Researcher: Where does the run begin? The target is a DUF5615 domain-containing protein from Runella, and the binder is a 63-residue minibinder.
Target sequence: MKFLLDENLPSYYSEVFCIDKNHEGFHVSDYGLTNTPDDVIRVFAQANGFTIVTFDLDFSRLAALNNEAKPSVLTFRTSKMSKTFLKSFVENHLSELLPYLETGATVTVDDRKIRIKQLPF
Starting binder: MITFRRRLATAIVLVNPVRDSDGRLVATTRVEGPPEPELLGELWREIDDFQDESAEIVRRLLQ

The two are predicted to dock like this:
């Protein structure tokens, strides 16, 4: 699965998704998409088969309003974010989320829960 | 699988509570009907509350 990190995350965090041969991590800067409206990034992610990874709810809300299954969005709303945290999350939780992300979902991770909302709305 | 169904705002919402491998609750949702844009924030919060309520009911029934 291909993951696209938005500009609110450090670009080098994308390598966390490259640990497994089945996944690839990219950052919006890899495609010259920094300082780009979120809806343009959403359309790019949809056309290129990316799951968006972000630290705010804007992409998840756009996905809900667009009445389409893709792109899937993985949103972190945790009190802290680090490469170590993200690596641990990928190792411990990503495999359980893959079926939902493949069919189309918004996934929100906070300190207590992982919430899955199926797309389209 | 246990499915909870409720009408929230202008949408019908189905919840299927899921247990993850480390014991954290993973709740799934299906929304039926397009959301009104101005109501999305309220719908989002109500879905989260419904997910929490549904998961608690399943937890009590299965322990």
């Amino acid at each position: 699965m291909k993951f696209l990190l938005d500009e609110n995350l450090p670009s080098y965090y994308s390598e966390v998704f490259c640990i497994d041969k089945n996944h690839e991590g990219f950052h919006v800067s890899d495609y010259g998409l920094t300082n780009t409206p979120d809806d343009v990034i959403r359309v790019f992610a949809q056309a290129n088969g990316f799951t968006i990874v972000t630290f705010d709810l804007d992409f998840s809300r756009l996905a809900a309003l667009n009445n389409e299954a893709k792109p899937s969005v993985l949103t972190f709303r945790t009190s802290k974010m680090s490469k170590t945290f993200l690596k641990s999350f990928v190792e411990n939780h990503l495999s359980e989320l893959l079926p939902y992300l493949e069919t189309g979902a918004t996934v929100t991770v906070d300190d207590r829960k992982i919430r899955i909302k199926q797309l389209p709305f | 699988m246990i499915t909870f169904r409720r009408r929230l705002a202008t949408a019908i919402v189905l919840v299927n509570p899921v247990r993850d491998s480390d014991g954290r609750l993973v709740a799934t949702t299906r929304v039926e009907g397009p959301p009104e844009p101005e109501l999305l924030g309220e719908l989002w919060r109500e879905i989260d509350d419904f997910q929490d309520e549904s998961a608690e009911i399943v937890r009590r029934l299965l322990q």

Modeller: In the starting pose, the binder lays a strand along the target's edge: binder A27 and T29 form backbone-to-backbone H-bonds with target I116, and T29 also with Q118. Beside it, a binder helix places L40, W44 and I47 near target residues such as L65, K117 and F121, while binder D48 and D52 form salt bridges with the basic residues K113, R115 and K117. Every pose here is modelled, and every verdict on binding comes from a computed interface score, not from an experiment.

Researcher: Trial 1 makes two replacements, D20E and P35K. Binder D20 sits near target E96, which has the same charge, and binder P35 lies against target F121. What happens?

Modeller: The pair is strongly disfavored by the calculation, and the parent stays. The model finds no placement it trusts, so there are no new contacts to read. Perhaps E20 simply keeps the negative charge facing E96, while K35 puts a charge beside aromatic F121; the two effects can't be separated.

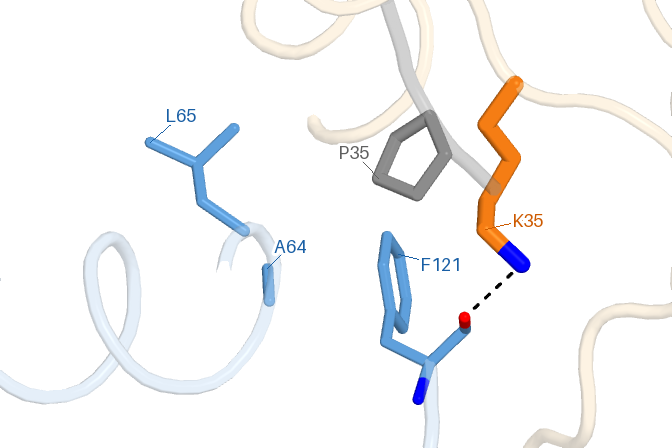
P35K with the old side chain in gray, the new one in orange and target residues A64, L65 and F121 in blue. Dashes in these pictures mark polar contacts in a single prediction; a bond that most other predictions lack is treated as absent in the text.

Researcher: Trial 2 combines V31L and W44L. Binder V31 touches target F121; binder W44 covers target S60, K117 and F121.

Modeller: By the score this is far inferior, so neither replacement is kept. Again the pose is unreliable. Leucine is nonpolar like the residues it replaces, but at 44 it is smaller than tryptophan and not aromatic, which may cost contact area.

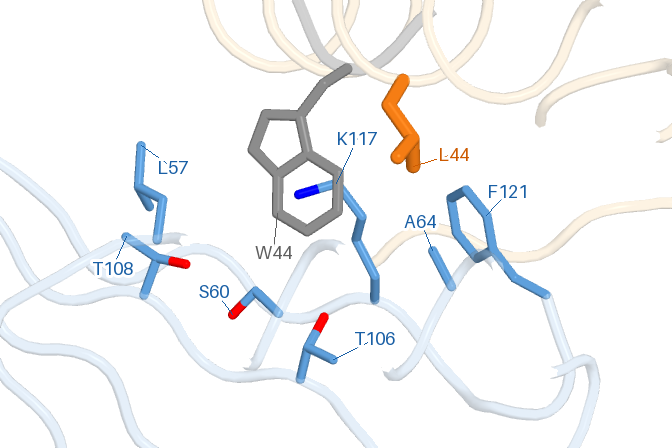
W44L near target residues L57, S60, A64, T106, T108, K117 and F121.

Researcher: Trial 3 is V26S with G33Y. Binder V26 sits against target I114 and I116, and binder G33 only grazes F121.

Modeller: The calculation disfavors it plainly, though less severely than the first two. The parent is unchanged, and no dependable pose emerges. A likely factor is that S26 offers a small polar group to two isoleucines, but G33Y came along too.

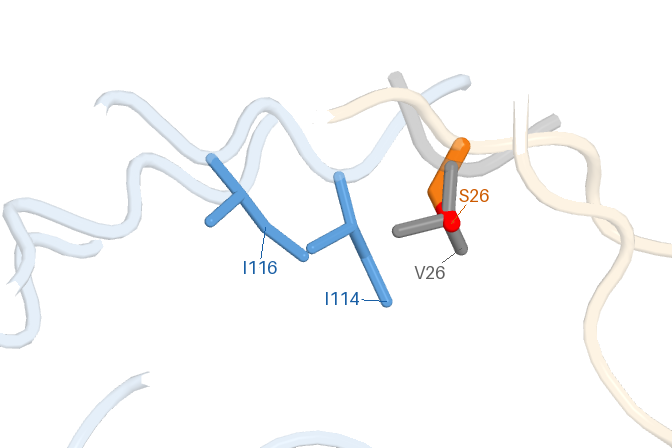
V26S beside target residues I114 and I116.

Researcher: Trial 4 has four replacements: D22S, V26F, G33A and D48A. Binder D22 H-bonds to target H93. V26 and G33 are as before. Binder D48 makes a salt bridge with target K117, and its backbone H-bonds to R115.

Modeller: Far inferior by the score; the parent holds. The model can't settle the complex. D48A removes a negative charge facing basic residues, a plausible loss, but four simultaneous changes leave the blame unassigned.

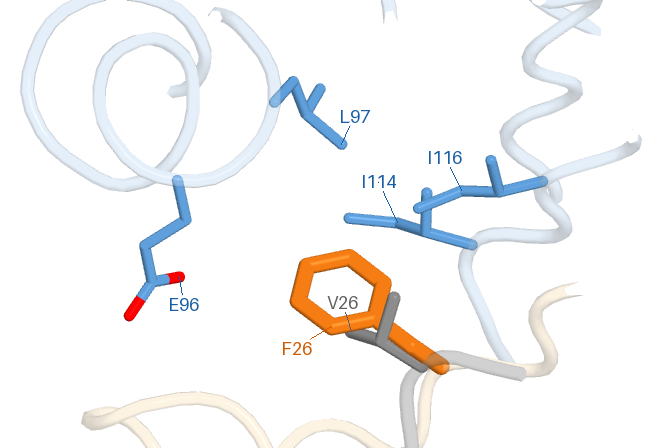
V26F near target residues E96, L97, I114 and I116.

Researcher: Trial 5 brings R24Y, T28D, W44D and Q63A. Binder R24 H-bonds to the backbone of target D110 and K113 and lies along K113 and I114. Binder T28 touches Y100 and I116, W44 is as described, and Q63 has no steady contact.

Modeller: This set is heavily disfavored by the calculation and is dropped, with no credible pose. One possible cost is W44D, which swaps a large aromatic for a small charged group near F121. Nothing here isolates it.

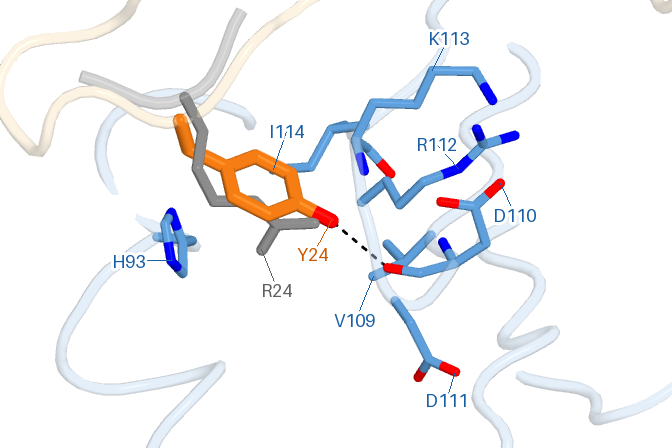
R24Y near target residues H93, V109, D110, D111, R112, K113 and I114.

Researcher: Trial 6 is D22E, A27Q, V31L and I47E. Binder D22 H-bonds to H93, A27 pairs with I116 through its backbone, V31 meets F121, and I47 rests on K117.

Modeller: The score rates it far inferior, and the parent remains. The pose is again too uncertain to read. I47E does place a negative charge near K117, yet that isn't enough to rescue the set, and the contacts don't say which replacement hurts.

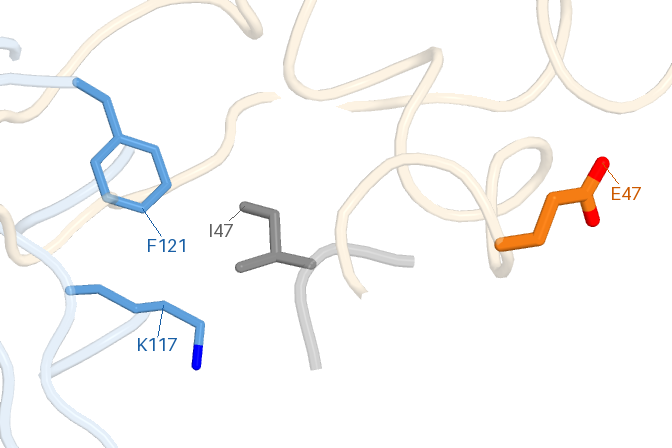
I47E, with the variant laid onto the earlier design's pose, near target residues K117 and F121.

Researcher: Trial 7 tests D48Y alone. Binder D48 has its salt bridge with target K117 and its backbone H-bond to R115.

Modeller: On its own, this replacement is strongly disfavored by the calculation. The parent keeps D48, and the variant's pose can't be trusted. The likely reason is charge: tyrosine is neutral, so it can't form a salt bridge with K117.

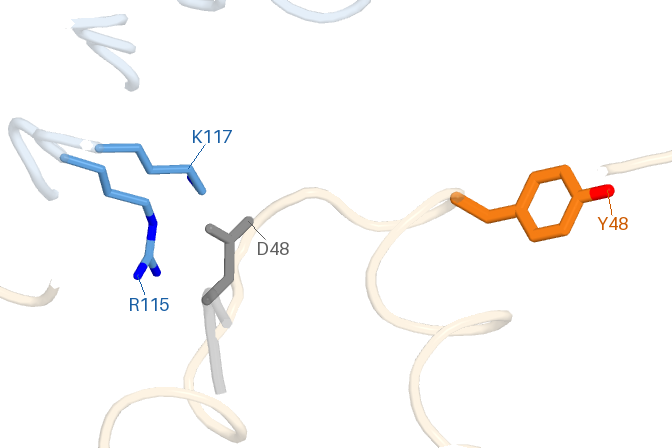
D48Y, with the variant laid onto the earlier design's pose, near target residues R115 and K117.

Researcher: Trial 8 is also a single replacement, D20K, where the old aspartate sits near the like-charged E96.

Modeller: Far superior by the score, so K20 enters the parent. K20 forms a salt bridge with E96, and opposite charges in place of like ones probably explain much of the gain. Nearby, binder R24 now H-bonds to H93, and L25 pairs with R112 through the backbone. Some contacts go: D22 with H93, T29 with K117, and P37 with L65.

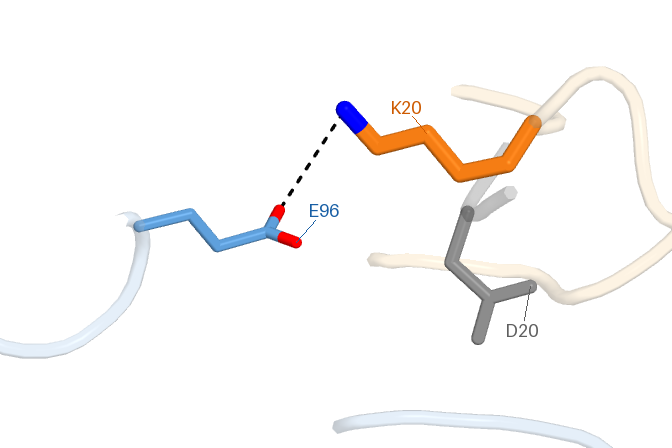
D20K, with the old binder laid onto the new pose, near target residue E96.

Researcher: Trial 9 pairs T29N with P34A. Binder T29 makes backbone-to-backbone H-bonds with I116 and Q118; P34 just brushes F121.

Modeller: The pair is strongly disfavored by the calculation and isn't carried forward. No reliable pose results. The old contacts don't explain why, since T29's listed H-bonds come from its backbone rather than the side chain being replaced.

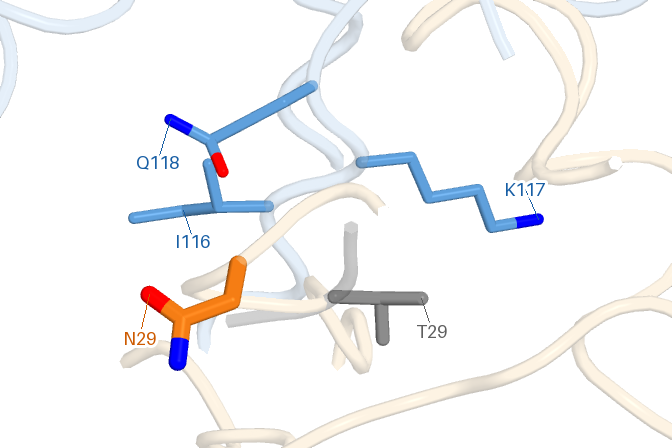
T29N, with the variant laid onto the earlier design's pose, near target residues I116, K117 and Q118.

Researcher: Trial 10 is R24Y with T28N. In the current parent, binder R24 has a salt bridge with E96 and an H-bond to H93, and also touches I114. Binder T28 lies against Y100 and I116.

Modeller: This one is superior by the score, and both replacements join the parent. Y24 gives up the salt bridge but spreads over F89, H93, R112, K113 and I114. N28 keeps the old contacts and adds an H-bond to Q118. A broad aromatic surface and an added polar contact may both help, though their shares are unknown. R24Y also appeared in trial 5, amid other changes.

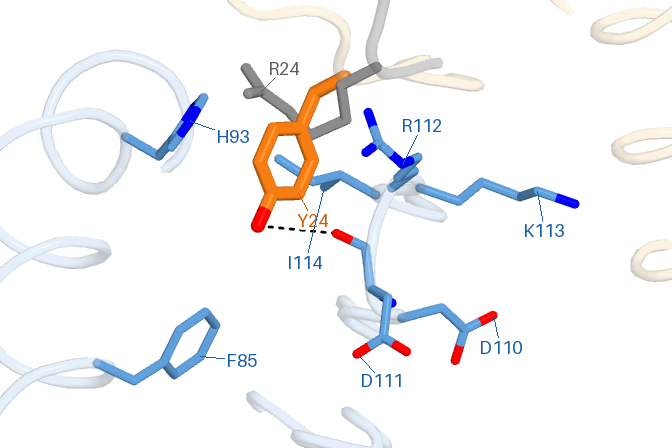
R24Y near target residues F85, H93, D110, D111, R112, K113 and I114.

Researcher: Trial 11 makes D22K alone. Binder D22 again H-bonds to target H93.

Modeller: The calculation disfavors it strongly, so D22 stays in the parent. The model commits to no pose, and losing one H-bond seems a thin explanation for so large a drop.

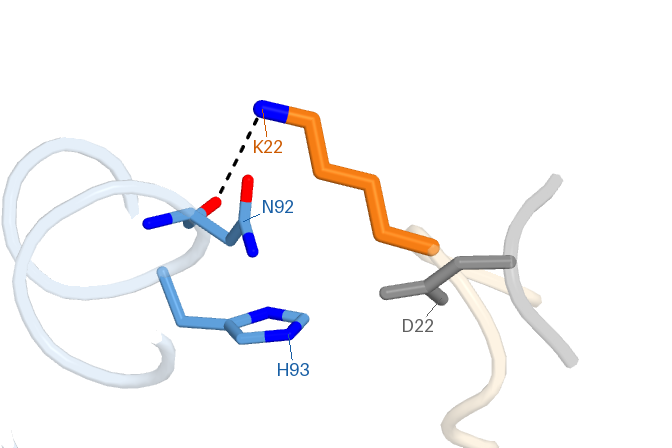
D22K near target residues N92 and H93.

Researcher: Trial 12 repeats D22K and adds A9R. Binder A9 has no steady contact with the target.

Modeller: Far inferior by the score once more, with the parent untouched. The placement is unreliable, and the contacts offer no reason specific to A9R.

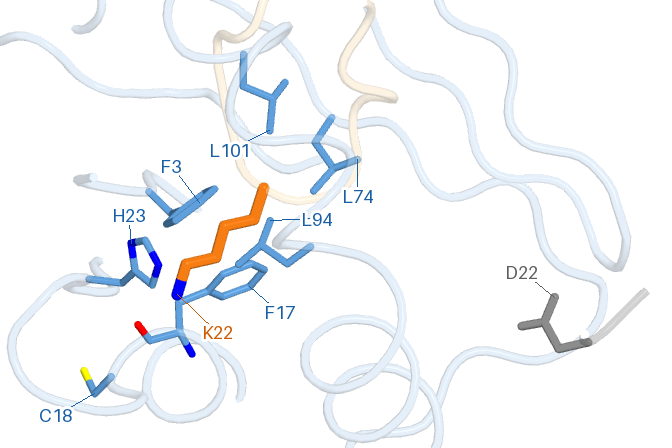
D22K, with the variant laid onto the earlier design's pose, and target residues F3, F17, C18, H23, L74, L94 and L101.

Researcher: Trial 13 joins D22K to G41A. Binder D22 has its H-bond with H93, and G41 makes only slight contact with L65.

Modeller: It too is strongly disfavored by the calculation, and neither replacement is adopted. With no trustworthy pose, the effect of G41A can't be told apart from that of D22K.

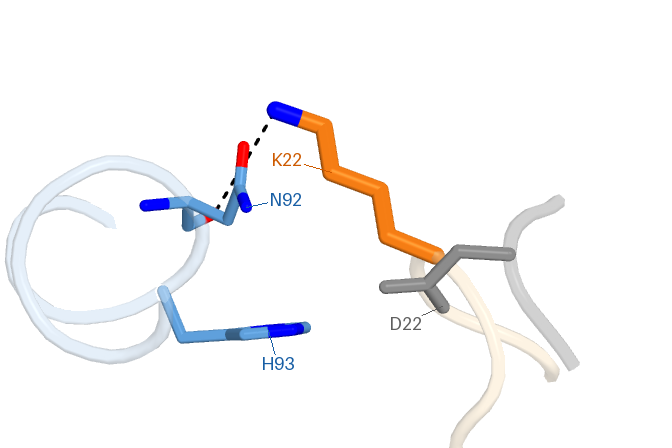
D22K near target residues N92 and H93.

Researcher: Trial 14 sets D22K beside A11G. Binder A11 makes no steady target contact, and D22 is as before.

Modeller: This combination is superior by the score, and both replacements enter the parent. K22 H-bonds to the backbone of N92 and lies against N92 and H93. Elsewhere, binder R19 gains a salt bridge with E96 and S21 an H-bond to it, while W44 loses its contact with L57 and its backbone H-bond to K117. Why D22K fares well here and not in trials 11 to 13 isn't clear from the contacts; A11G alone is untested.

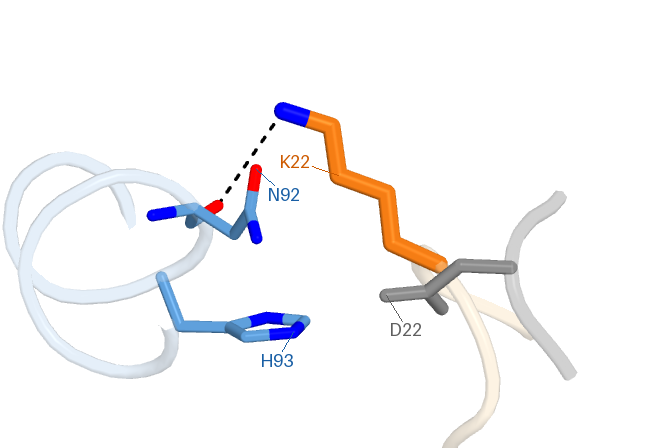
D22K near target residues N92 and H93.

Researcher: Trial 15 is N28E and D48E. Binder N28 H-bonds to Y100 and Q118 and touches I116. Binder D48 has salt bridges with R115 and K117, plus its backbone H-bond to R115.

Modeller: The calculation disfavors the pair, so the parent stands. This time the pose is readable. E28 keeps N28's contacts, whereas E48 keeps the salt bridge with K117 but loses the one with R115 and the backbone H-bond. Glutamate's extra length may suit position 48 less well, though the trial doesn't isolate it.

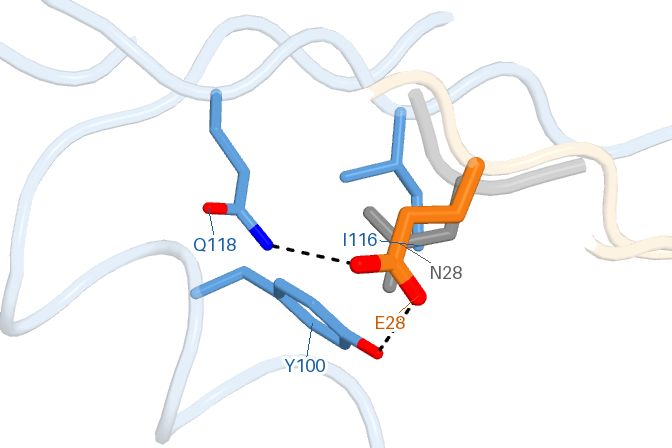
N28E near target residues Y100, I116 and Q118.

Researcher: Trial 16 offers S21D, R30H, V31L and D48E. Binder S21 H-bonds to E96, R30 touches Q118, V31 meets F121, and D48 holds R115 and K117.

Modeller: Far inferior by the score; all four are set aside, and no pose is dependable. S21D would add a negative charge near E96, a plausible penalty, but it is one change among four.

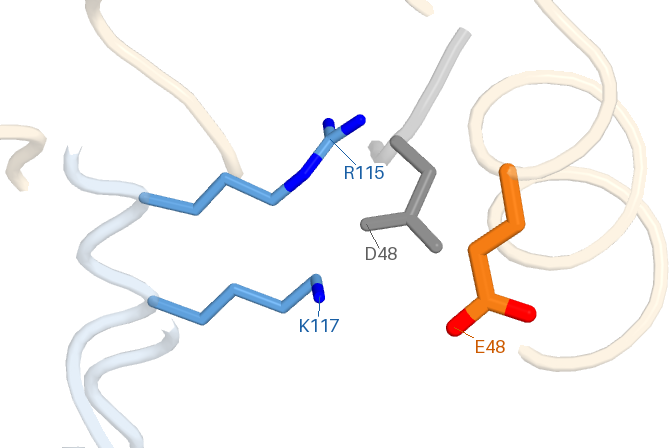
D48E, with the variant laid onto the earlier design's pose, near target residues R115 and K117.

Researcher: Trial 17 has P17A, P34I, L39A and G41A. Of these binder positions, only G41 comes near the target, with a slight touch on L65.

Modeller: The set is favored by the calculation, and all four join the parent. The direct contacts barely change: A41 still just skims L65, and the other three remain without steady contact. The interface therefore doesn't explain the gain.

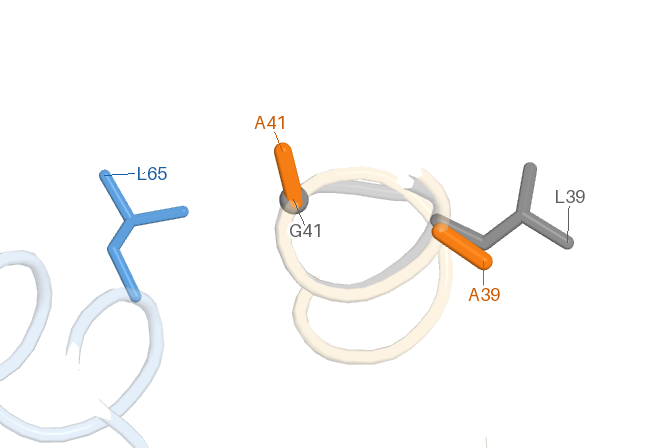
G41A and L39A near target residue L65.

Researcher: Trial 18 is K22G, A27I, N28D and D49E. Binder K22 lies against N92 and H93, A27 pairs with I114 and I116 through its backbone, N28 H-bonds to Y100 and Q118, and D49 has no steady contact.

Modeller: The two are level by the score, so the parent is retained. G22 keeps only a faint touch on H93, I27 adds contact with K113, and D28 preserves N28's contacts. Small gains and losses may offset one another.

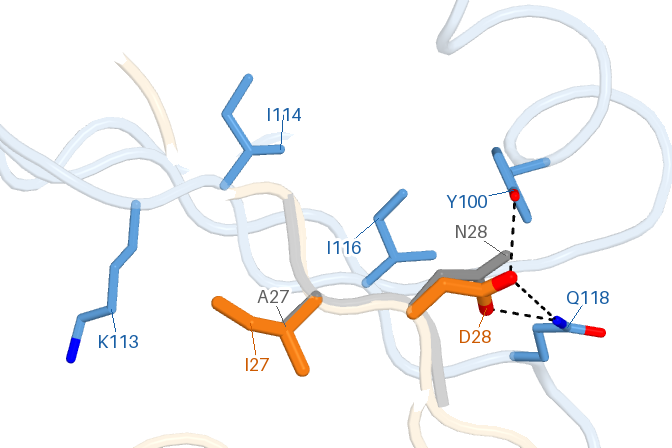
N28D and A27I near target residues Y100, K113, I114, I116 and Q118.

Researcher: Which design finishes best, and what does this target want?

Modeller: The best is the parent from trial 17, far superior to the start by the score.
Final binder: MITFRRRLATGIVLVNAVRKSKGYLVANTRVEGIPEPEALAELWREIDDFQDESAEIVRRLLQ

It carries D20K, R24Y, T28N, A11G, D22K, P17A, P34I, L39A and G41A.

The predictions favor positive charge near target E96. D20K shows this alone, and in the final pose R19 holds the salt bridge while S21 adds an H-bond. Next to it, an aromatic at 24 covers H93, R112, K113 and I114, and a polar N28 meets Y100 and Q118, though those two arrived together. K22 is favored only alongside A11G, so it is a conditional choice.

Along the strand, the predictions favor keeping V26 and V31 nonpolar and of moderate size: serine and phenylalanine at 26, and leucine at 31, appear only in disfavored sets. On the helix, L40, L43, W44 and I47 give F121 and its surroundings a nonpolar cover. Aspartate at 48 answers R115 and K117; tyrosine fails there alone, and alanine and glutamate fail in company. D52 also pairs with K113 and R115, but is never varied.

What to avoid, then, is negative charge facing E96, loss of negative charge at 48, and a smaller or charged residue at 44, with the last resting on combined trials only.

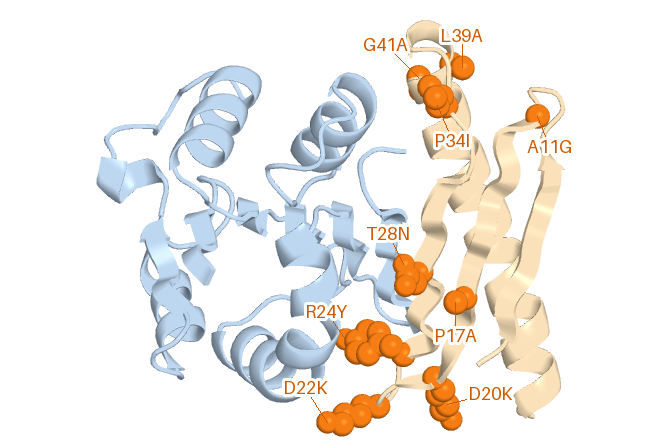
The whole final complex, with the target in pale blue, the binder in pale orange and the side chains that differ from the start as orange spheres.